# Binder design against Anti-silencing function protein 1

Target sequence: MSVVSLLGVNILNNPAKFGDSYQFEITFECLEALKSDLEWKLTYVGSATSSEHDQDLDTLLVGPIPVGVNKFIFEADPPDTSKIPDAEILGVTVILLTCSYDNREFVRVGYYVNNEYDSDELNADPPPKPIFEKVRRNILAEKPRVTRFAIKWLVLGA

Starting binder sequence: QYFEFDVELSPEFRRQLDELGEPDAELAEEMLRQARRRGRRVTERFLEQILEAFEKMERLEEER

All structures and binding outcomes described here were computed, not measured.

## 1. Arg38Lys + Arg40Lys + Ala53Gln

Predicted binding for Arg38Lys + Arg40Lys + Ala53Gln was a loss against the parent sequence, here the starting design. The lysines kept the positive charge in binder helix 2 and the following loop, while glutamine added polar bulk to helix 3. Neither sequence docked reliably, so contacts could not explain the difference.

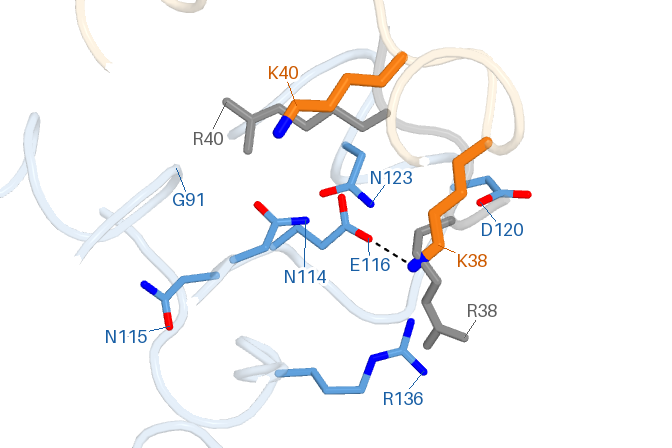
Arg38Lys and Arg40Lys with target Glu116, Asp120, Asn123 and Arg136, showing old side chains in gray, new ones in orange and target residues in blue. In every panel, a dashed line is a polar contact in that particular model; some don't hold up in repeat predictions, and the text doesn't count them.

## 2. Leu27Ala + Gly39Ala + Ala53Gly

The verdict on Leu27Ala + Gly39Ala + Ala53Gly was reduced predicted binding. The mutations trimmed side chains in helices 2 and 3 and replaced a flexible loop glycine. Again there was no dependable complex to interpret, and the parent stayed.

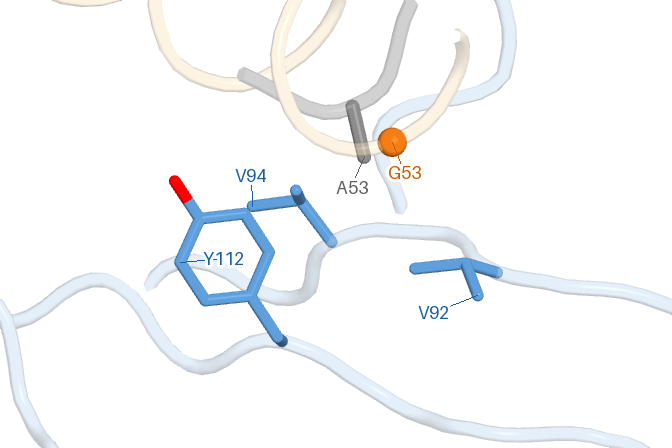
Ala53Gly with target Val92, Val94 and Tyr112.

## 3. Gln49Lys

Gln49Lys left the design a far stronger binder in the prediction. A credible complex emerged, with Lys49 in helix 3 forming a salt bridge to target Glu88 and resting against target Gly91. Neutral glutamine cannot form that charge pair, which probably helped settle the helix in place. This variant became the parent sequence.

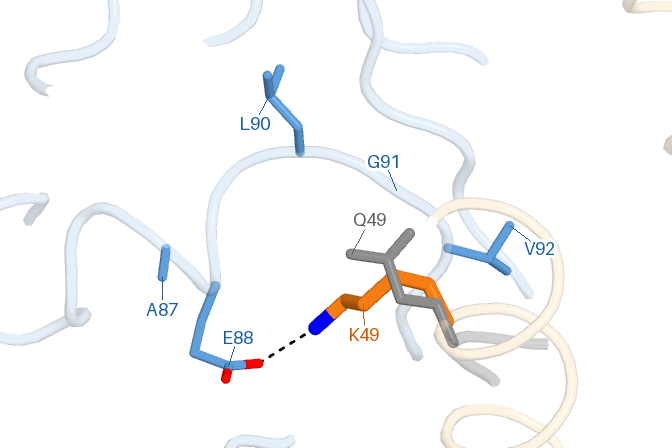
Gln49Lys with target Ala87, Glu88, Leu90, Gly91 and Val92.

## 4. Arg38Ser

The Arg38Ser variant was modelled to engage the target much less strongly than the parent did. Arg38, in helix 2, had formed salt bridges with target Glu116 and Asp118, despite lying against the like-charged target Arg136. With serine, the binder had no well-defined position. This parent apparently depended on those charge pairs, and it was retained.

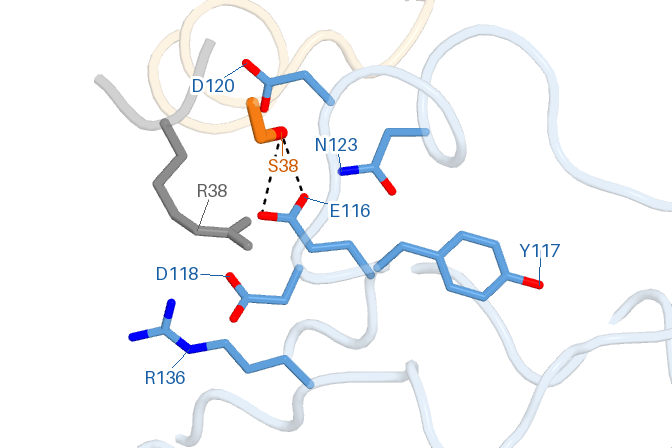
Arg38Ser with target Glu116, Asp118, Asn123 and Arg136.

## 5. Arg40Lys + Arg45Ala + Arg59Met

The predicted binding of Arg40Lys + Arg45Ala + Arg59Met was judged far worse. Loop residue Arg40 had paired with target Glu116, and Arg45 in helix 3 had hydrogen-bonded to the backbone of target Ala87. Further along that helix, Arg59 had lain along target loop Ser47 to Ser51, bonding to its backbone and forming a salt bridge with target Asp54.

Alanine and methionine cannot supply such polar contacts, but the loss of reliable docking could not be assigned to any one mutation. The parent stayed.

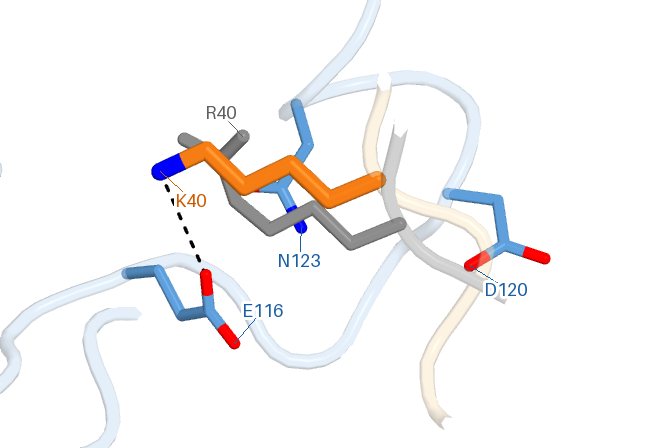
Arg40Lys with target Glu116, Asp120 and Asn123.

## 6. Lys49Ser + Ala53Leu + Glu63Phe

With Lys49Ser + Ala53Leu + Glu63Phe, computed binding deteriorated sharply. Serine removed the charge that had paired with target Glu88. Leucine added bulk where Ala53 had fitted against target Val92, Thr93 and Tyr112, and phenylalanine replaced a tail residue whose backbone had bonded to target Arg108. Lost charge and crowding were both plausible causes, but no trustworthy complex remained to distinguish them. None of the mutations was kept.

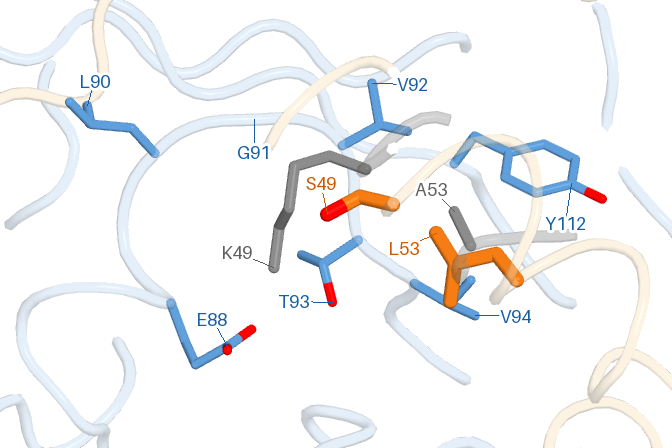
Ala53Leu and Lys49Ser laid onto the parent's pose, with target Glu88, Gly91, Val92, Thr93 and Tyr112.

## 7. Arg40Val

The predicted outcome for Arg40Val was a loss relative to the parent. Valine still touched target Asn123 but gave up the salt bridge to target Glu116. Neighboring binder residues gained contacts with target Asn123 and Ala124, while binder Met31, Arg45 and Lys49 lost theirs with target Leu140, Ala87 and Gly91, respectively. In this background, the new loop contacts seemingly did not make up for the losses, and the parent stayed.

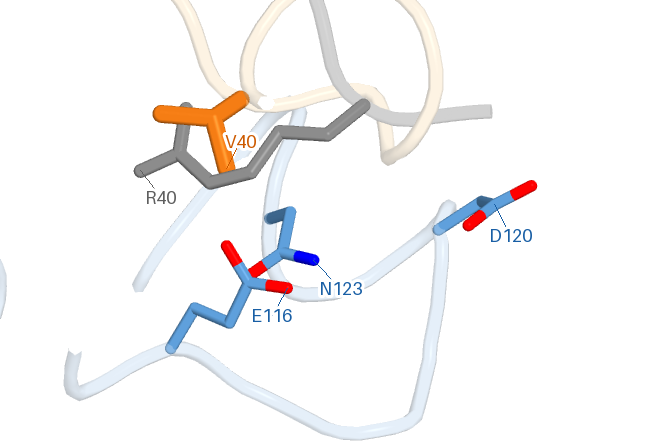
Arg40Val with target Glu116, Asp120 and Asn123.

## 8. Arg40Asp + Ala53Leu

The verdict on Arg40Asp + Ala53Leu was greatly reduced predicted binding. Aspartate put a negative charge where arginine had paired with target Glu116, and leucine again enlarged the side chain facing target Val92, Thr93 and Tyr112. Repulsion, crowding or both could have accounted for the uncertain docking. The variant was dropped.

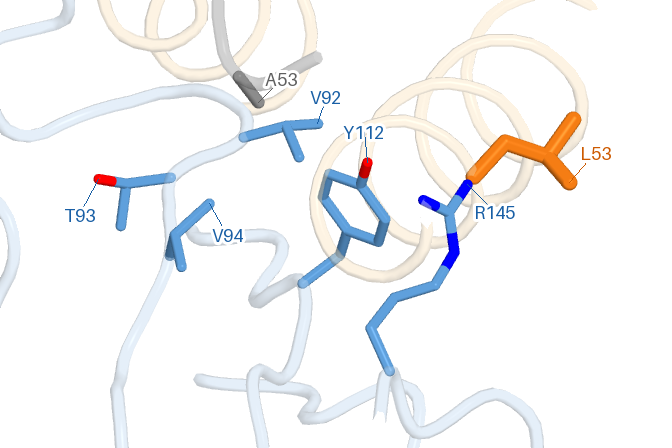
Ala53Leu laid onto the parent's pose, with target Val92, Thr93, Val94 and Tyr112.

## 9. Leu27Val + Arg38Ser + Arg41Lys

Leu27Val + Arg38Ser + Arg41Lys made the design a stronger predicted binder. Val27 stayed against target Tyr112 but lacked leucine's contact with target Lys143, which now formed a salt bridge with binder Glu26. Ser38 hydrogen-bonded to target Glu116 and, through its backbone, to target Asn123. Lys41 remained at the fringe, like the arginine before it.

Binder Met31 moved from target Tyr112 to Asn114, binder Gln34 bonded to that same asparagine, and binder Arg40 lost its salt bridge. Since Arg38Ser alone had fared badly, the accompanying mutations probably let helix 2 sit in a way that suited serine. All three entered the parent sequence.

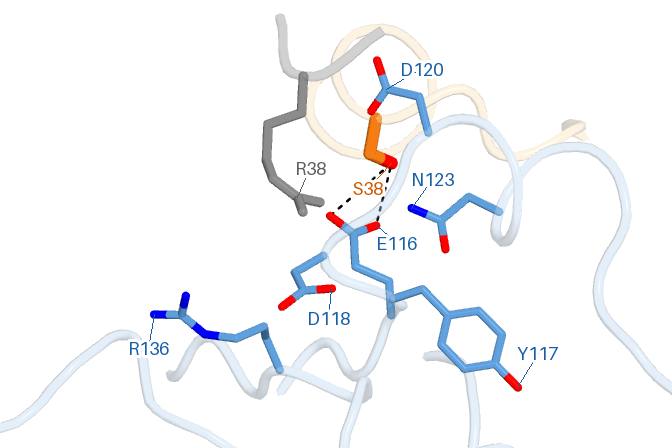
Arg38Ser with target Glu116, Asp118, Asn123 and Arg136.

## 10. Glu52Gln

The Glu52Gln variant was predicted to engage the target about as strongly as the parent did. Glu52, in helix 3, had sat near the like-charged target Glu88. Glutamine removed that pairing and only grazed target Ala48, while binder Val27 picked up target Leu140. The repulsion had probably cost little, and the parent was unchanged.

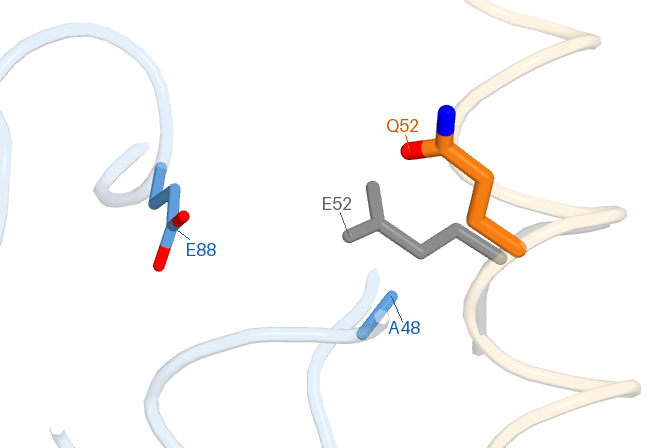
Glu52Gln with target Ala48 and Glu88.

## 11. Lys56Asp

Predicted binding for Lys56Asp was judged worse. Lys56, in helix 3, had stretched across target Val45, Ser47, Ala48 and Val94 and hydrogen-bonded to target Thr93. Aspartate kept Val45 and Ala48 and bonded to the latter's backbone, but lost the rest. Small gains elsewhere did not compensate, suggesting that the site suited lysine's long aliphatic stem and amino tip. Lys56 was retained.

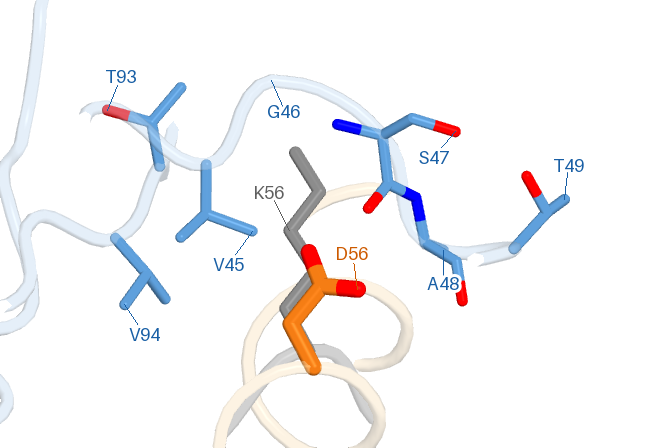
Lys56Asp with target Val45, Ser47, Ala48, Thr93 and Val94.

## 12. Arg64Ser

With Arg64Ser, computed binding held roughly steady. The binder's last residue lay against target Phe149 as either arginine or serine, so that contact appeared to need neither length nor charge. The parent stayed.

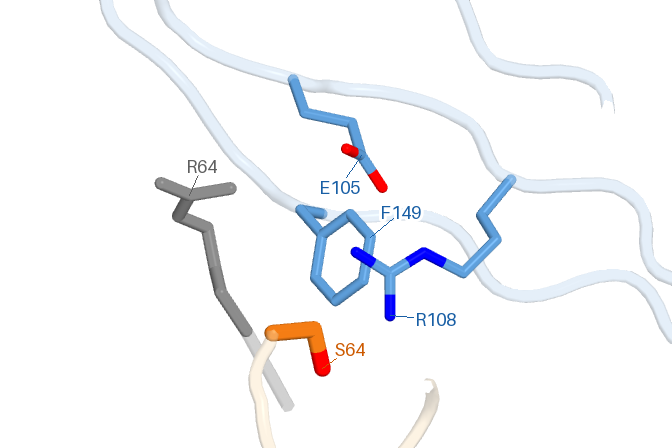
Arg64Ser with target Glu105, Arg108 and Phe149.

## 13. Arg37Thr + Phe54Tyr + Lys56Pro

The predicted outcome for Arg37Thr + Phe54Tyr + Lys56Pro was a large loss, with no convincing complex. Arg37 in helix 2 had only brushed target Asp120, whereas Phe54, now given a hydroxyl, had leaned on target Tyr112. Proline removed the side chain spanning target Val45 and Val94 and tends to break helices. That made it the likeliest cause, though it was not tested alone. The variant was dropped.

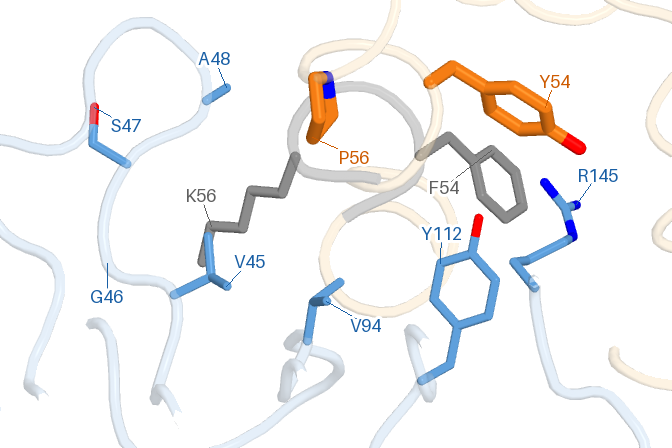
Lys56Pro and Phe54Tyr laid onto the parent's pose, with target Val45, Ala48, Val94 and Tyr112.

## 14. Val27Tyr + Lys56Glu

The verdict on Val27Tyr + Lys56Glu was sharply reduced predicted binding. Tyrosine placed a large ring where valine had met target Tyr112, and glutamate reversed the charge of the lysine that had bonded to target Thr93. Docking became unreliable. This agreed with a preference for lysine at position 56, although crowding at position 27 may also have contributed. The parent stayed.

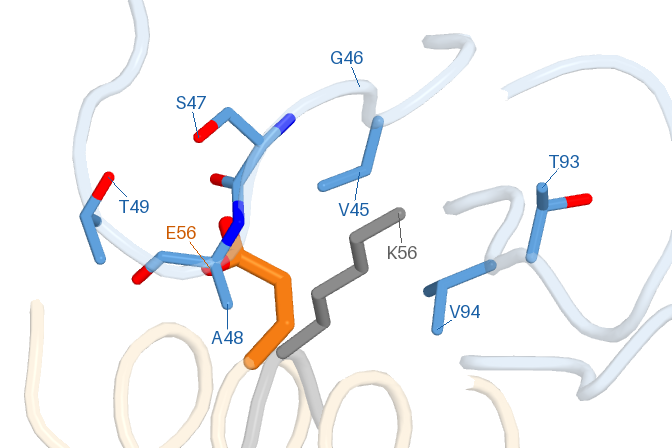
Lys56Glu with target Val45, Ser47, Ala48, Thr93 and Val94.

## 15. Arg40Val

On the current parent, Arg40Val left the design a stronger predicted binder. Arg40 had already lost its salt bridge to target Glu116 and now only skimmed target Leu90 and Asn123. Valine settled against that asparagine, although binder Gln34 lost a hydrogen bond to target Asn138.

Unlike in variant 7, there was no charge pair to sacrifice, which probably explained why the same mutation had the opposite effect. Val40 was carried forward.

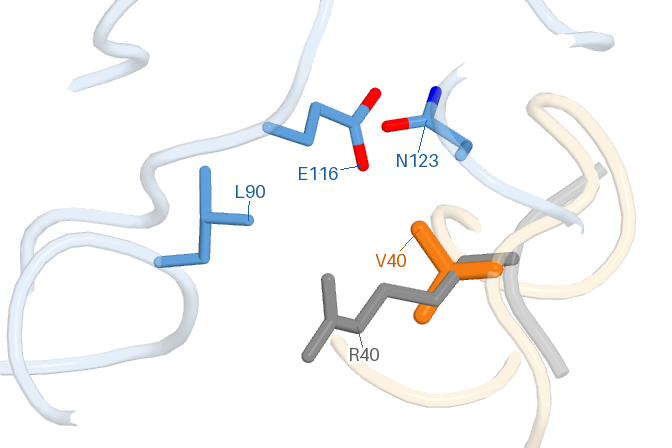
Arg40Val with target Leu90, Glu116 and Asn123.

## 16. Met31Leu + Leu60Val

The Met31Leu + Leu60Val variant was modelled to engage the target more strongly than the parent did. Leu31, in helix 2, kept methionine's contacts with target Val92, Asn114 and Leu140. Val60, in helix 3, kept those with target Val45 and Leu96, along with a backbone hydrogen bond to target Arg108.

Binder Gln34 regained its bond to target Asn138, and binder Glu61 came to lie against target Arg145. The less flexible or smaller hydrophobic side chains may have seated the helices better, but their effects were not separated. Both joined the parent sequence.

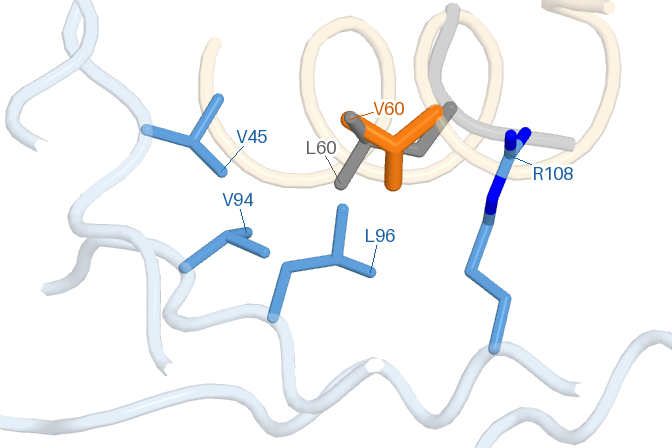
Leu60Val with target Val45, Val94, Leu96 and Arg108.

## 17. Glu61Phe

Predicted binding for Glu61Phe was judged about equivalent. Glu61, late in helix 3, had formed a salt bridge with target Arg145. Phenylalanine instead spread across target Leu96, Arg108 to Gly110 and Arg145 to Thr147.

Binder Glu58 took up a salt bridge with target Arg145, but binder Asp24 lost its own, and binder Glu63 lost its backbone bond to target Arg108. The broader packing apparently only offset the polar losses, so Glu61 stayed.

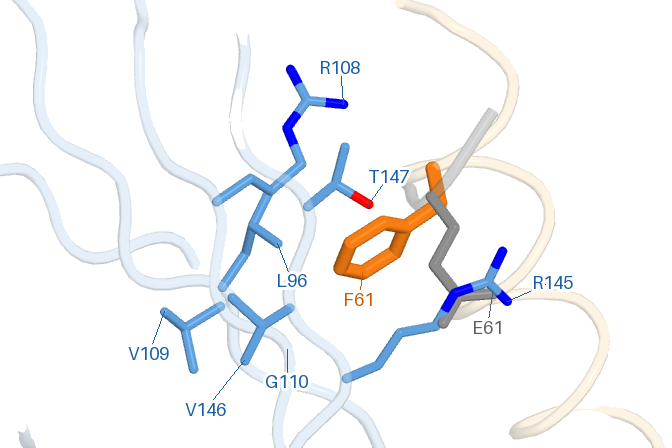
Glu61Phe with target Leu96, Arg108, Gly110, Arg145 and Thr147.

## 18. Glu4Asp + Glu55Arg + Glu61Phe

With Glu4Asp + Glu55Arg + Glu61Phe, computed binding stayed about level. Binder position 4 made no lasting target contact with either residue, and position 55 only grazed target Ala48 whatever its charge. Phe61 covered the same surface as before, and binder Glu58 again replaced Asp24 in pairing with target Arg145. The two peripheral mutations seemed to add little, and the parent was retained.

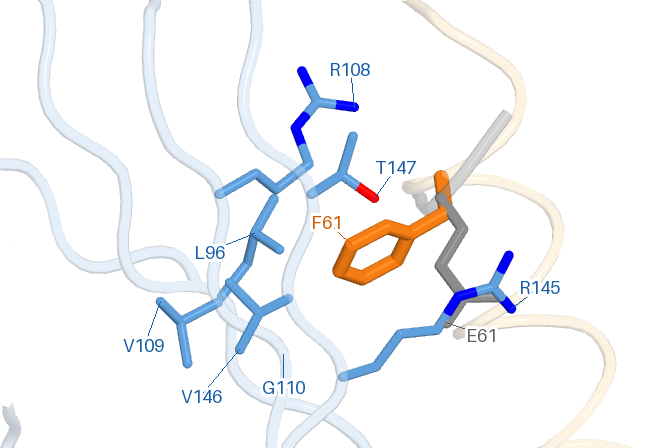
Glu61Phe with target Leu96, Arg108, Gly110, Arg145 and Thr147.

## The final design and what the target wants

The best design was variant 16, carrying Leu27Val + Met31Leu + Arg38Ser + Arg40Val + Arg41Lys + Gln49Lys + Leu60Val. It had a confidently modelled interface and was predicted to bind far better than the starting design.

Final binder sequence: QYFEFDVELSPEFRRQLDELGEPDAEVAEELLRQARRSGVKVTERFLEKILEAFEKMERVEEER

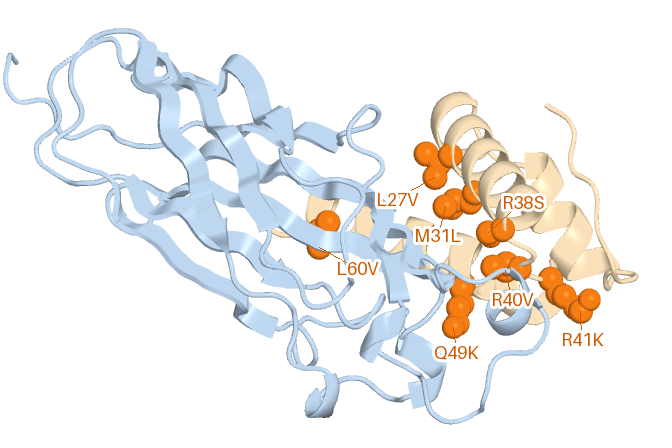
The whole final complex, with the target in pale blue, the binder in pale orange and side chains that differ from the start as orange spheres.

The predictions favored a hydrophobic core laid across the target's strands. Binder Val27, Leu31, Ile50, Ala53, Phe54, Met57 and Val60 together covered target Val45, Val92, Val94, Leu96, Tyr112 and Leu140. Compact aliphatic residues suited positions 27, 31 and 60. Alanine appeared to suit position 53, although its replacements always came with other mutations.

Around that core, the models favored long, basic side chains on helix 3. Lys49 gave the clearest single gain, first pairing with target Glu88. In the final complex it bonded to the backbone of target Ala87 and Leu90, while binder Arg45 paired with Glu88. Binder Lys56 reached target Thr93 and Val94, and binder Arg59 paired with target Asp54. Acidic residues matched the target's basic side, with binder Asp24 and Glu61 meeting target Arg145 and binder Glu26 meeting target Lys143.

Near target Glu116 and Asn123, the preference depended on context. Binder Ser38 was favored only alongside Val27 and Lys41, and Val40 only once arginine there had lost its salt bridge. Binder positions 52 and 64 tolerated the replacements tried, and a larger contact area at 61 brought no net predicted gain.

The predictions argued against removing an engaged salt bridge without compensation and against an acidic residue at binder position 56. Less directly, they also disfavored proline there and extra bulk at positions 27 and 53.